Binding a helical face of CutA

A phenylalanine lies on a helix of the divalent-cation tolerance protein CutA, from Pseudomonadota, with glutamates, a lysine and histidines around it. That surface is the site for a 92-residue minibinder. None of these binders has been made or assayed, so every structure and outcome here is a computed prediction.

Target sequence: MSSYSIIYTTLDEKDEAKKLAKHLVENKFAACVNMHKKVTSFYMWEGELKEEKEIVLLVKTRTDMVEKVMFEIKHHHPYDIPALYSFSIDKGDTQYLSWVDQQLI

Starting binder: GIELRVREPRDYYRVAVYVYDRDGEFFGFSYLLRREDFEDPEEVIRRLYEKAERELGREINPEYFDVYFYADDKIVYYYRLKDGRVEEIPLN

Predicted complex (target, then binder):
């Protein structure tokens, strides 16, 4: 029985984010990718508080695809150490998740 | 900037190899292969298996060996090992 997951990653360039999202969908690694623009991230880096604008991608896929999808994201990602992780969908609409499964390899 | 250097040369495939070791840890490898050198899929997949195992430095689980071939950023072939044999998985 299939389980489903959302993969989270961030980029700083809109065109790169769109290219990555299209790559994942066209190759059936993701059923859908949401692109959230104008996200502000705060974090400590080398003792300094950073405030950066980012773009968030939420990637919908089967859990058994997550490792492969994260490898592809990292391969195409402009950052050396991108924010990249997944979380499971605990409950979802059955009809929607069936559609998700139909879009994947 | 513009760091997206994902485009393979026109006469090559980018070959993504996904494996698990005997403890269930996942590893991915990416290679370039001249398209003209892909004549015998079984031989190529077997060589990729040996190469990945050598680079990993430990045994690969043969039941979890997946290989995707990309041309122009699109998957054009998908192979795996099943019961010790190279199997091509149809694409839609």
């Amino acid at each position: 029985m299939s389980s489903y997951s959302i993969i989270y990653t961030t980029l700083d360039e809109k065109d790169e984010a769109k290219k990555l999202a299209k790559h994942l969908v066209e190759n059936k690694f993701a059923a859908c990718v949401n692109m959230h623009k104008k996200v502000t991230s705060f974090y400590m880096w080398e003792g300094e508080l950073k405030e950066e604008k980012e773009i968030v991608l939420l990637v919908k896929t089967r859990t058994d695809m997550v490792e492969k999808v994260m490898f592809e994201i990292k391969h195409h990602h402009p950052y050396d150490i991108p924010a990249l992780y997944s979380f499971s969908i605990d409950k979802g609409d059955t009809q929607y998740l069936s559609w998700v499964d139909q879009q994947l390899i | 900037g513009i760091e997206l250097r994902v485009r393979e040369p026109r006469d090559y495939y980018r070959v993504a190899v996904y494996v698990y070791d005997r403890d269930g840890e996942f590893f991915g490898f990416s290679y370039l292969l001249r398209r003209e050198d892909f004549e015998d899929p079984e031989e190529v997949i077997r060589r990729l298996y040996e190469k990945a195992e050598r680079e990993l430095g430990r045994e690969i689980n043969p039941e979890y060996f997946d290989v995707y071939f990309y041309a122009d950023d699109k998957i054009v072939y998908y192979y795996r090992l099943k019961d010790g044999r190279v199997e091509e998985i149809p694409l839609n």

The binder meets the site with four strands and nearby loops. Each candidate is built on the best design so far, the reference, and compared with it.

The first candidate combines R14L and Y78L. On the binder's first strand, R14 forms a salt bridge with target E72, rests on H75 and hydrogen-bonds to H76, while Y78, on the fourth, lies against target I105. Predicted binding is much weaker, and no reliable pose emerges. Leucine cannot replace the arginine's polar interactions, a plausible cause, although the two substitutions are not separated.

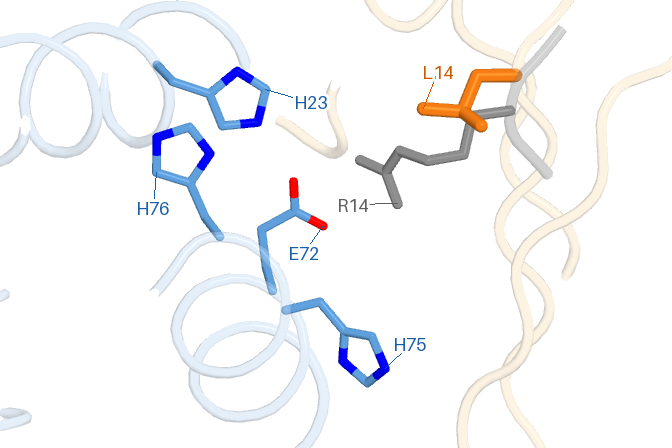
R14L with target H23, E72, H75 and H76, showing the old side chain in gray, the new one in orange and target residues in blue. Here and below, any dashes link polar atoms that lie close in one sampled model; the discussion ignores those that don't recur across predictions.

Next come S30E and D73N. Binder S30, on the second strand, touches target F71, and loop residue D73 makes backbone hydrogen bonds to target H23 and N27. Predicted binding is essentially unchanged, so the reference stays. E30 adds a hydrogen bond to target H75 but brings negative charge near E72, and N73 keeps only the bond to N27. Gains and losses may cancel.

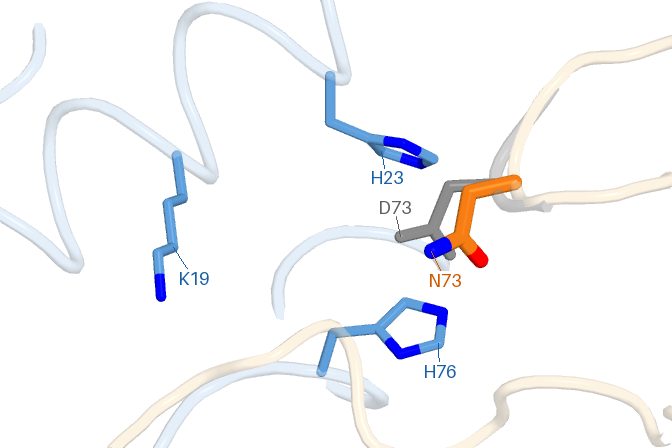
D73N with target K19, H23 and H76.

Y20R replaces a first-strand tyrosine that only grazes target E67. This candidate is predicted to bind far more tightly and becomes the reference. The arginine forms a salt bridge with E67, and a long, positive side chain probably suits that carboxylate much better than a neutral ring does.

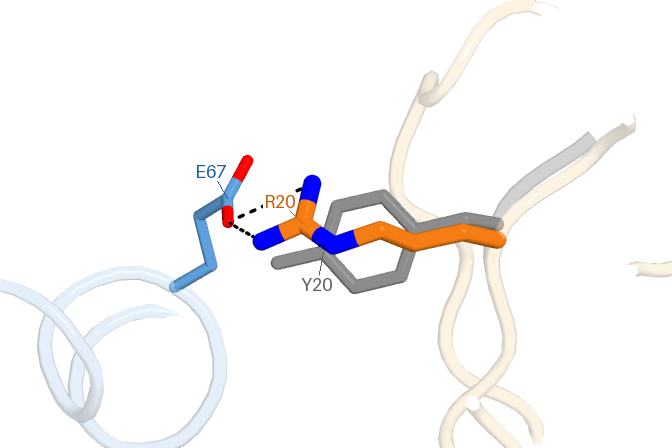
Y20R with target E67.

On the third strand, Y70D replaces a tyrosine that leans on target H23 and E72 and hydrogen-bonds to the latter. By the model, the candidate is less likely to bind, and it is dropped. The aspartate hardly reaches H23 and loses the bond to E72. It is probably too short, and its charge is a poor match for a neighbouring glutamate.

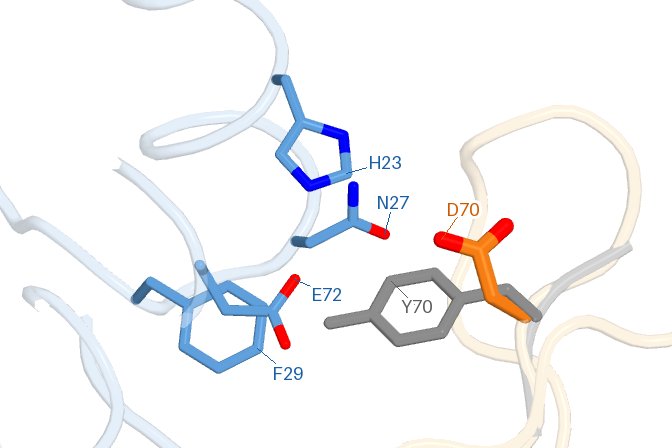
Y70D with target H23, N27, F29 and E72.

Y78I alters a binder residue that now only brushes target K68 and I105. Predicted binding holds steady, and the tyrosine stays. Isoleucine settles against I105 while contacts elsewhere come and go. The ring seems dispensable, which casts more suspicion on R14L in the first candidate, though leucine at 78 is not tested alone.

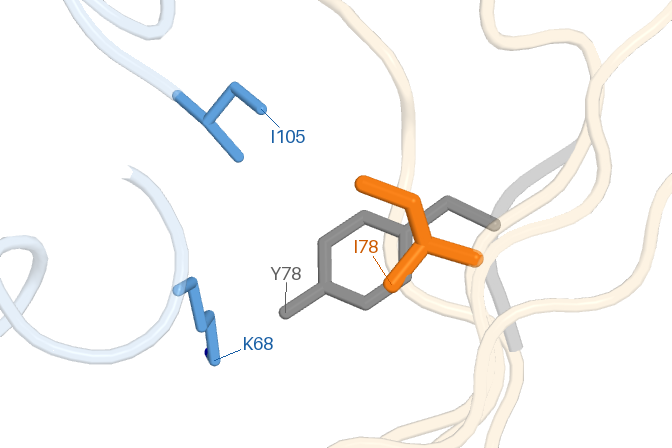
Y78I with target K68 and I105.

K74G removes a lysine on the fourth strand that hydrogen-bonds to the backbone of target E26. The result is predicted to bind much more weakly and is set aside. Glycine loses that bond and makes only faint contact with target N27. Its flexibility may also loosen the strand beside binder I75, which holds on to target N27 and F29.

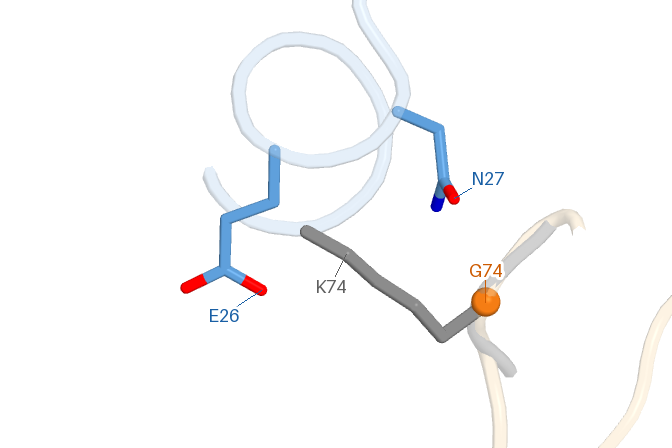
K74G with target E26 and N27.

R5K changes a residue in the binder's N-terminal loop that has no lasting contact with the target. The model finds binding about as likely as before, and R5 remains. The lysine skims target H75, H76 and D80, apparently too lightly to matter.

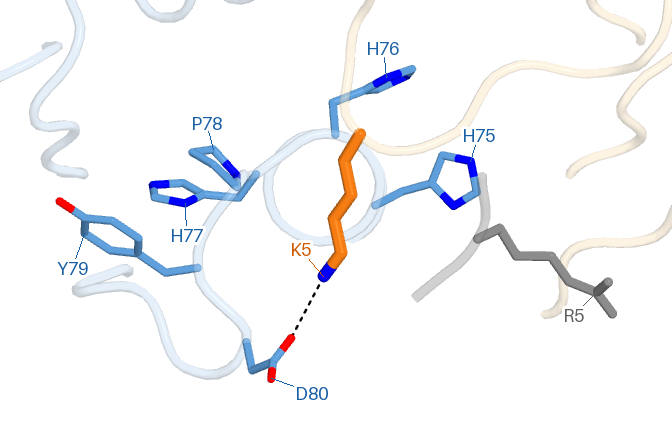
R5K near target H75, H76 and D80, with the old binder laid onto the new pose.

F26Y and Y70K arrive together. Binder F26, on the second strand, lies over target E67 and K68, and Y70 still contacts target H23 and E72. This candidate is far less likely to bind, by the model, and is discarded. It has no convincing pose, so contacts cannot explain the loss. A lysine near E72 looks reasonable on charge alone, but either it or the added hydroxyl at 26 could be at fault.

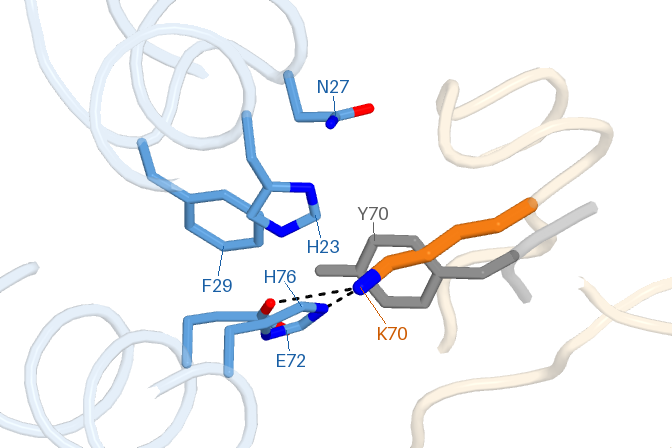
Y70K with target H23, N27, F29, E72 and H76.

R20L substitutes the binder arginine paired with target E67. Predicted binding is weaker, and the arginine is kept. Leucine finds no stable partner on the target. Together with the original tyrosine, this suggests that the position rewards positive charge more than hydrophobic bulk.

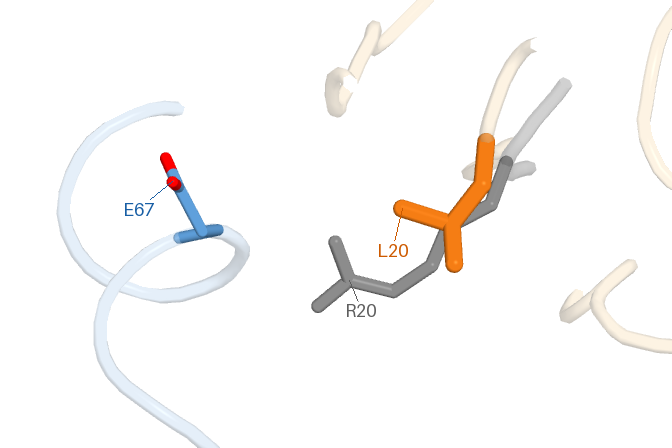
R20L with target E67.

I2V shortens a side chain near the binder's N-terminus that makes no consistent contact. The prediction scarcely moves, and I2 stays. Valine is equally unengaged, so there is presumably little to gain or lose in this pose.

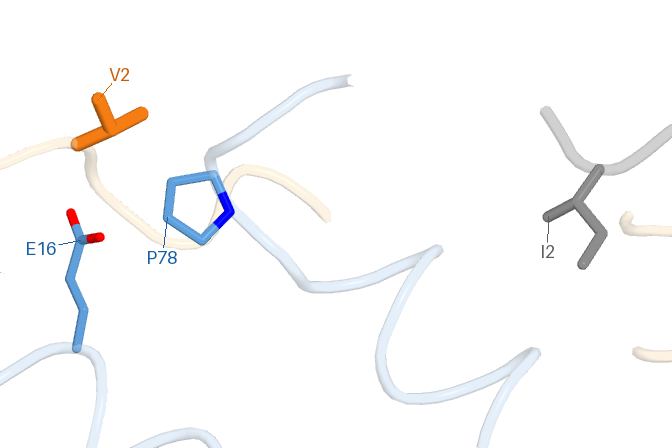
I2V near target E16 and P78, with the old binder laid onto the new pose.

S30N and D73G revisit the binder serine on target F71 and the aspartate whose backbone bonds to target H23 and N27. The pair is predicted to bind more tightly, and both are carried forward. N30 stays on F71 and hydrogen-bonds to target H75, while G73 retains the bond to N27. Elsewhere, binder R5 gains a bond to the backbone of target H77, and binder Y18 loses its bond to target E72. Asparagine may help by reaching H75 without the charge that glutamate brought, or glycine may ease the turn; neither is isolated.

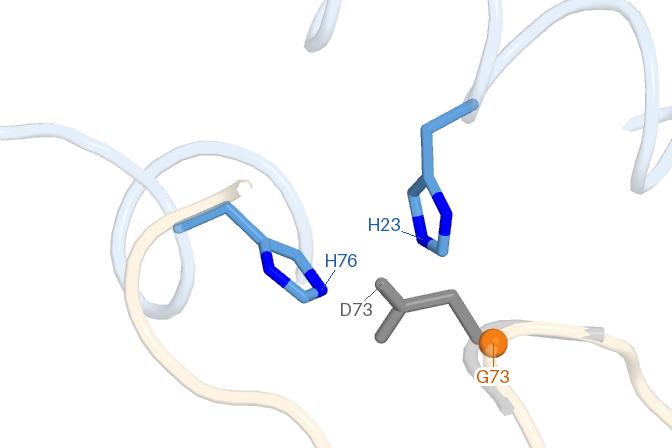
D73G with target H23 and H76.

The next pairing is R20K with N92D. Binder R20 bridges to target E67, and the C-terminal N92 makes a backbone hydrogen bond to target K28. Predicted binding is about the same, and neither is adopted. Lysine preserves the salt bridge, consistent with charge being what counts at 20, while D92 only just reaches K28.

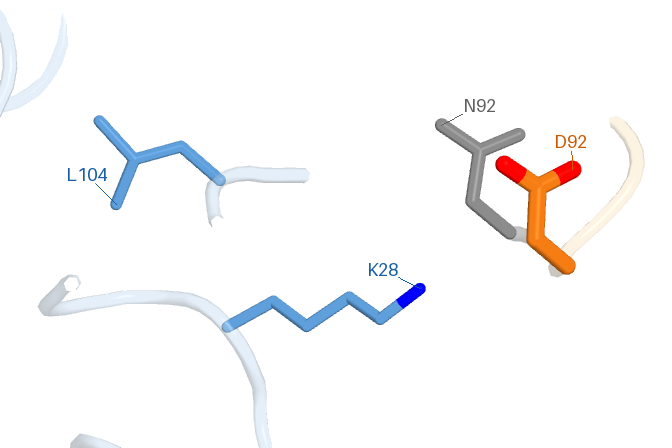
N92D with target K28 and L104.

R10K exchanges a binder loop residue that has no persistent target contact. The model sees no real difference, and the reference stands. The lysine also stays clear of the target, as one might expect of a conservative change outside the interface.

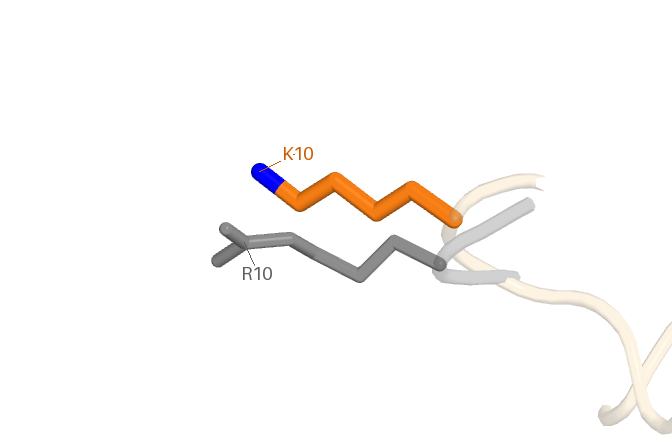
R10K, with no target residue close enough to be drawn.

F26H is combined with I75E. Binder F26 covers target E67 and K68, while I75, on the fourth strand, nestles against target N27 and F29 and bonds to N27 through its backbone. Predicted binding is far weaker, and the candidate is rejected. No dependable pose is found. Both substitutions make a hydrophobic contact polar, and a carboxylate against target F29 seems especially costly, but the blame cannot be divided.

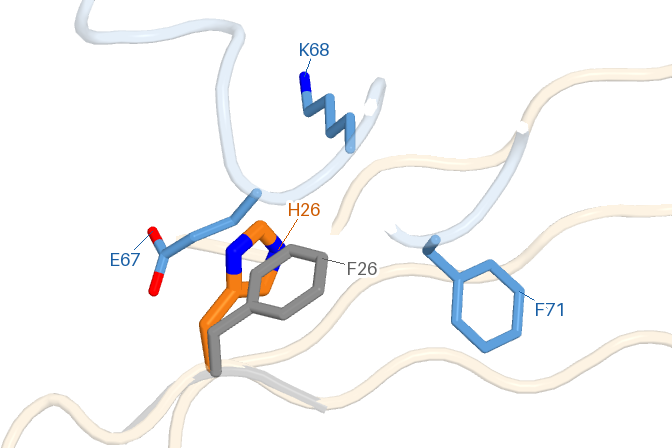
F26H with target E67, K68 and F71, with the variant laid onto the earlier design's pose.

Y70Q comes with K82R. Binder Y70 rests on target H23 and hydrogen-bonds to E72, whereas K82, on the fourth strand, has no regular partner. By the model, this candidate is more likely to bind, and it becomes the reference. Q70 keeps the bond to E72, and R82 remains out of contact. The binder's N-terminal loop also engages, with I2 against target K19 and K22 and the V6 backbone bonded to target H76. Glutamine offers a neutral donor with more reach than aspartate, which may suit E72, but the gain belongs to the pair.

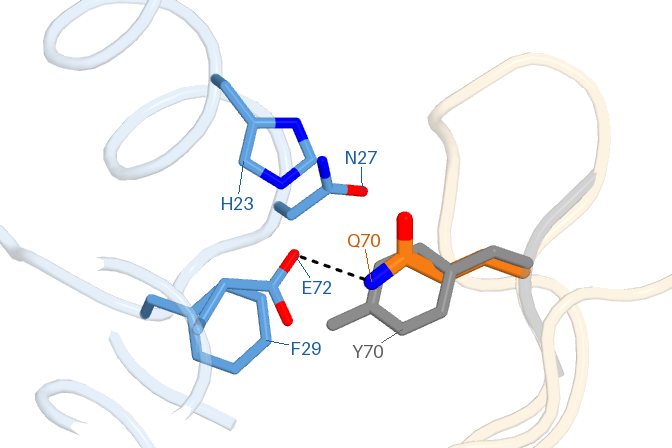
Y70Q with target H23, N27, F29 and E72.

I2L and F29E change the binder isoleucine now lying on target K19 and K22 and a second-strand phenylalanine at the fringe of target F71. The candidate is predicted to bind much more weakly and is not kept. L2 shifts to target E16 and makes a backbone bond to K19, while E29 remains marginal to F71. Binder R14 loses its hydrogen bond to target H75, and binder F26 slips from target K68 toward F71. These changes only partly explain so large a drop; a charge at binder position 29 might also disturb the fold.

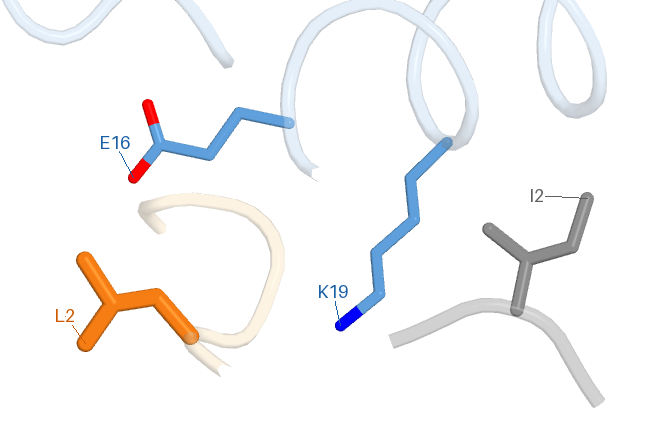
I2L with target E16 and K19, with the old binder laid onto the new pose.

The best design overall carries Y20R, S30N, Y70Q, D73G and K82R. Its predicted binding is far stronger than that of the starting binder, and its interface is modelled with confidence.

Final binder: GIELRVREPRDYYRVAVYVRDRDGEFFGFNYLLRREDFEDPEEVIRRLYEKAERELGREINPEYFDVYFQADGKIVYYYRLRDGRVEEIPLN

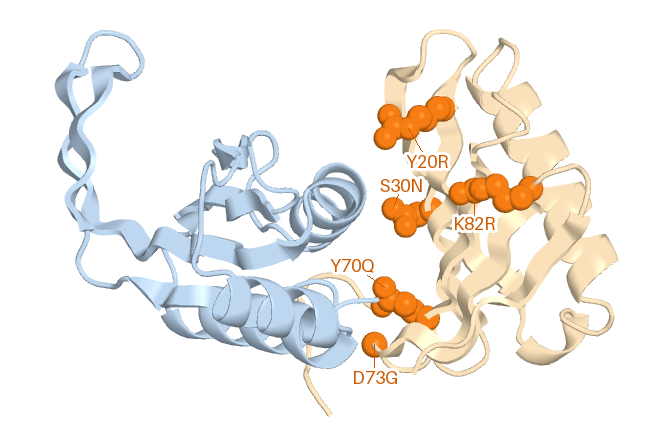
The final complex, with the target in pale blue, the binder in pale orange and side chains that differ from the start as orange spheres.

The predictions favor a binder that meets this target's glutamates with long, positive side chains. The clearest case is arginine at binder position 20 against target E67, where lysine also appears to serve. Binder R14 pairs with target E72, and binder K74 ends up in a salt bridge with target E26. Neutral hydrogen-bonding groups fit alongside these, with binder Q70 at target E72 and binder N30 at target H75, and glycine at 73 preserves backbone bonds to target H23 and N27. Those three residues, however, each arrive with a second substitution.

The favored designs also keep hydrophobic cover, with binder Y18 and F26 over the target's stretch from E67 to F71, binder Y68 and I75 on target F29, and tyrosine or isoleucine at 78 on target I105. Binder D66 pairs with target K68, although D66, Y18 and Y68 are never varied. The model disfavors leucine or tyrosine at 20, aspartate at 70 and glycine at 74. Losing binder R14, lysine at 70, and polar replacements at binder positions 26, 29 and 75 also call for caution, though that evidence comes only from paired substitutions.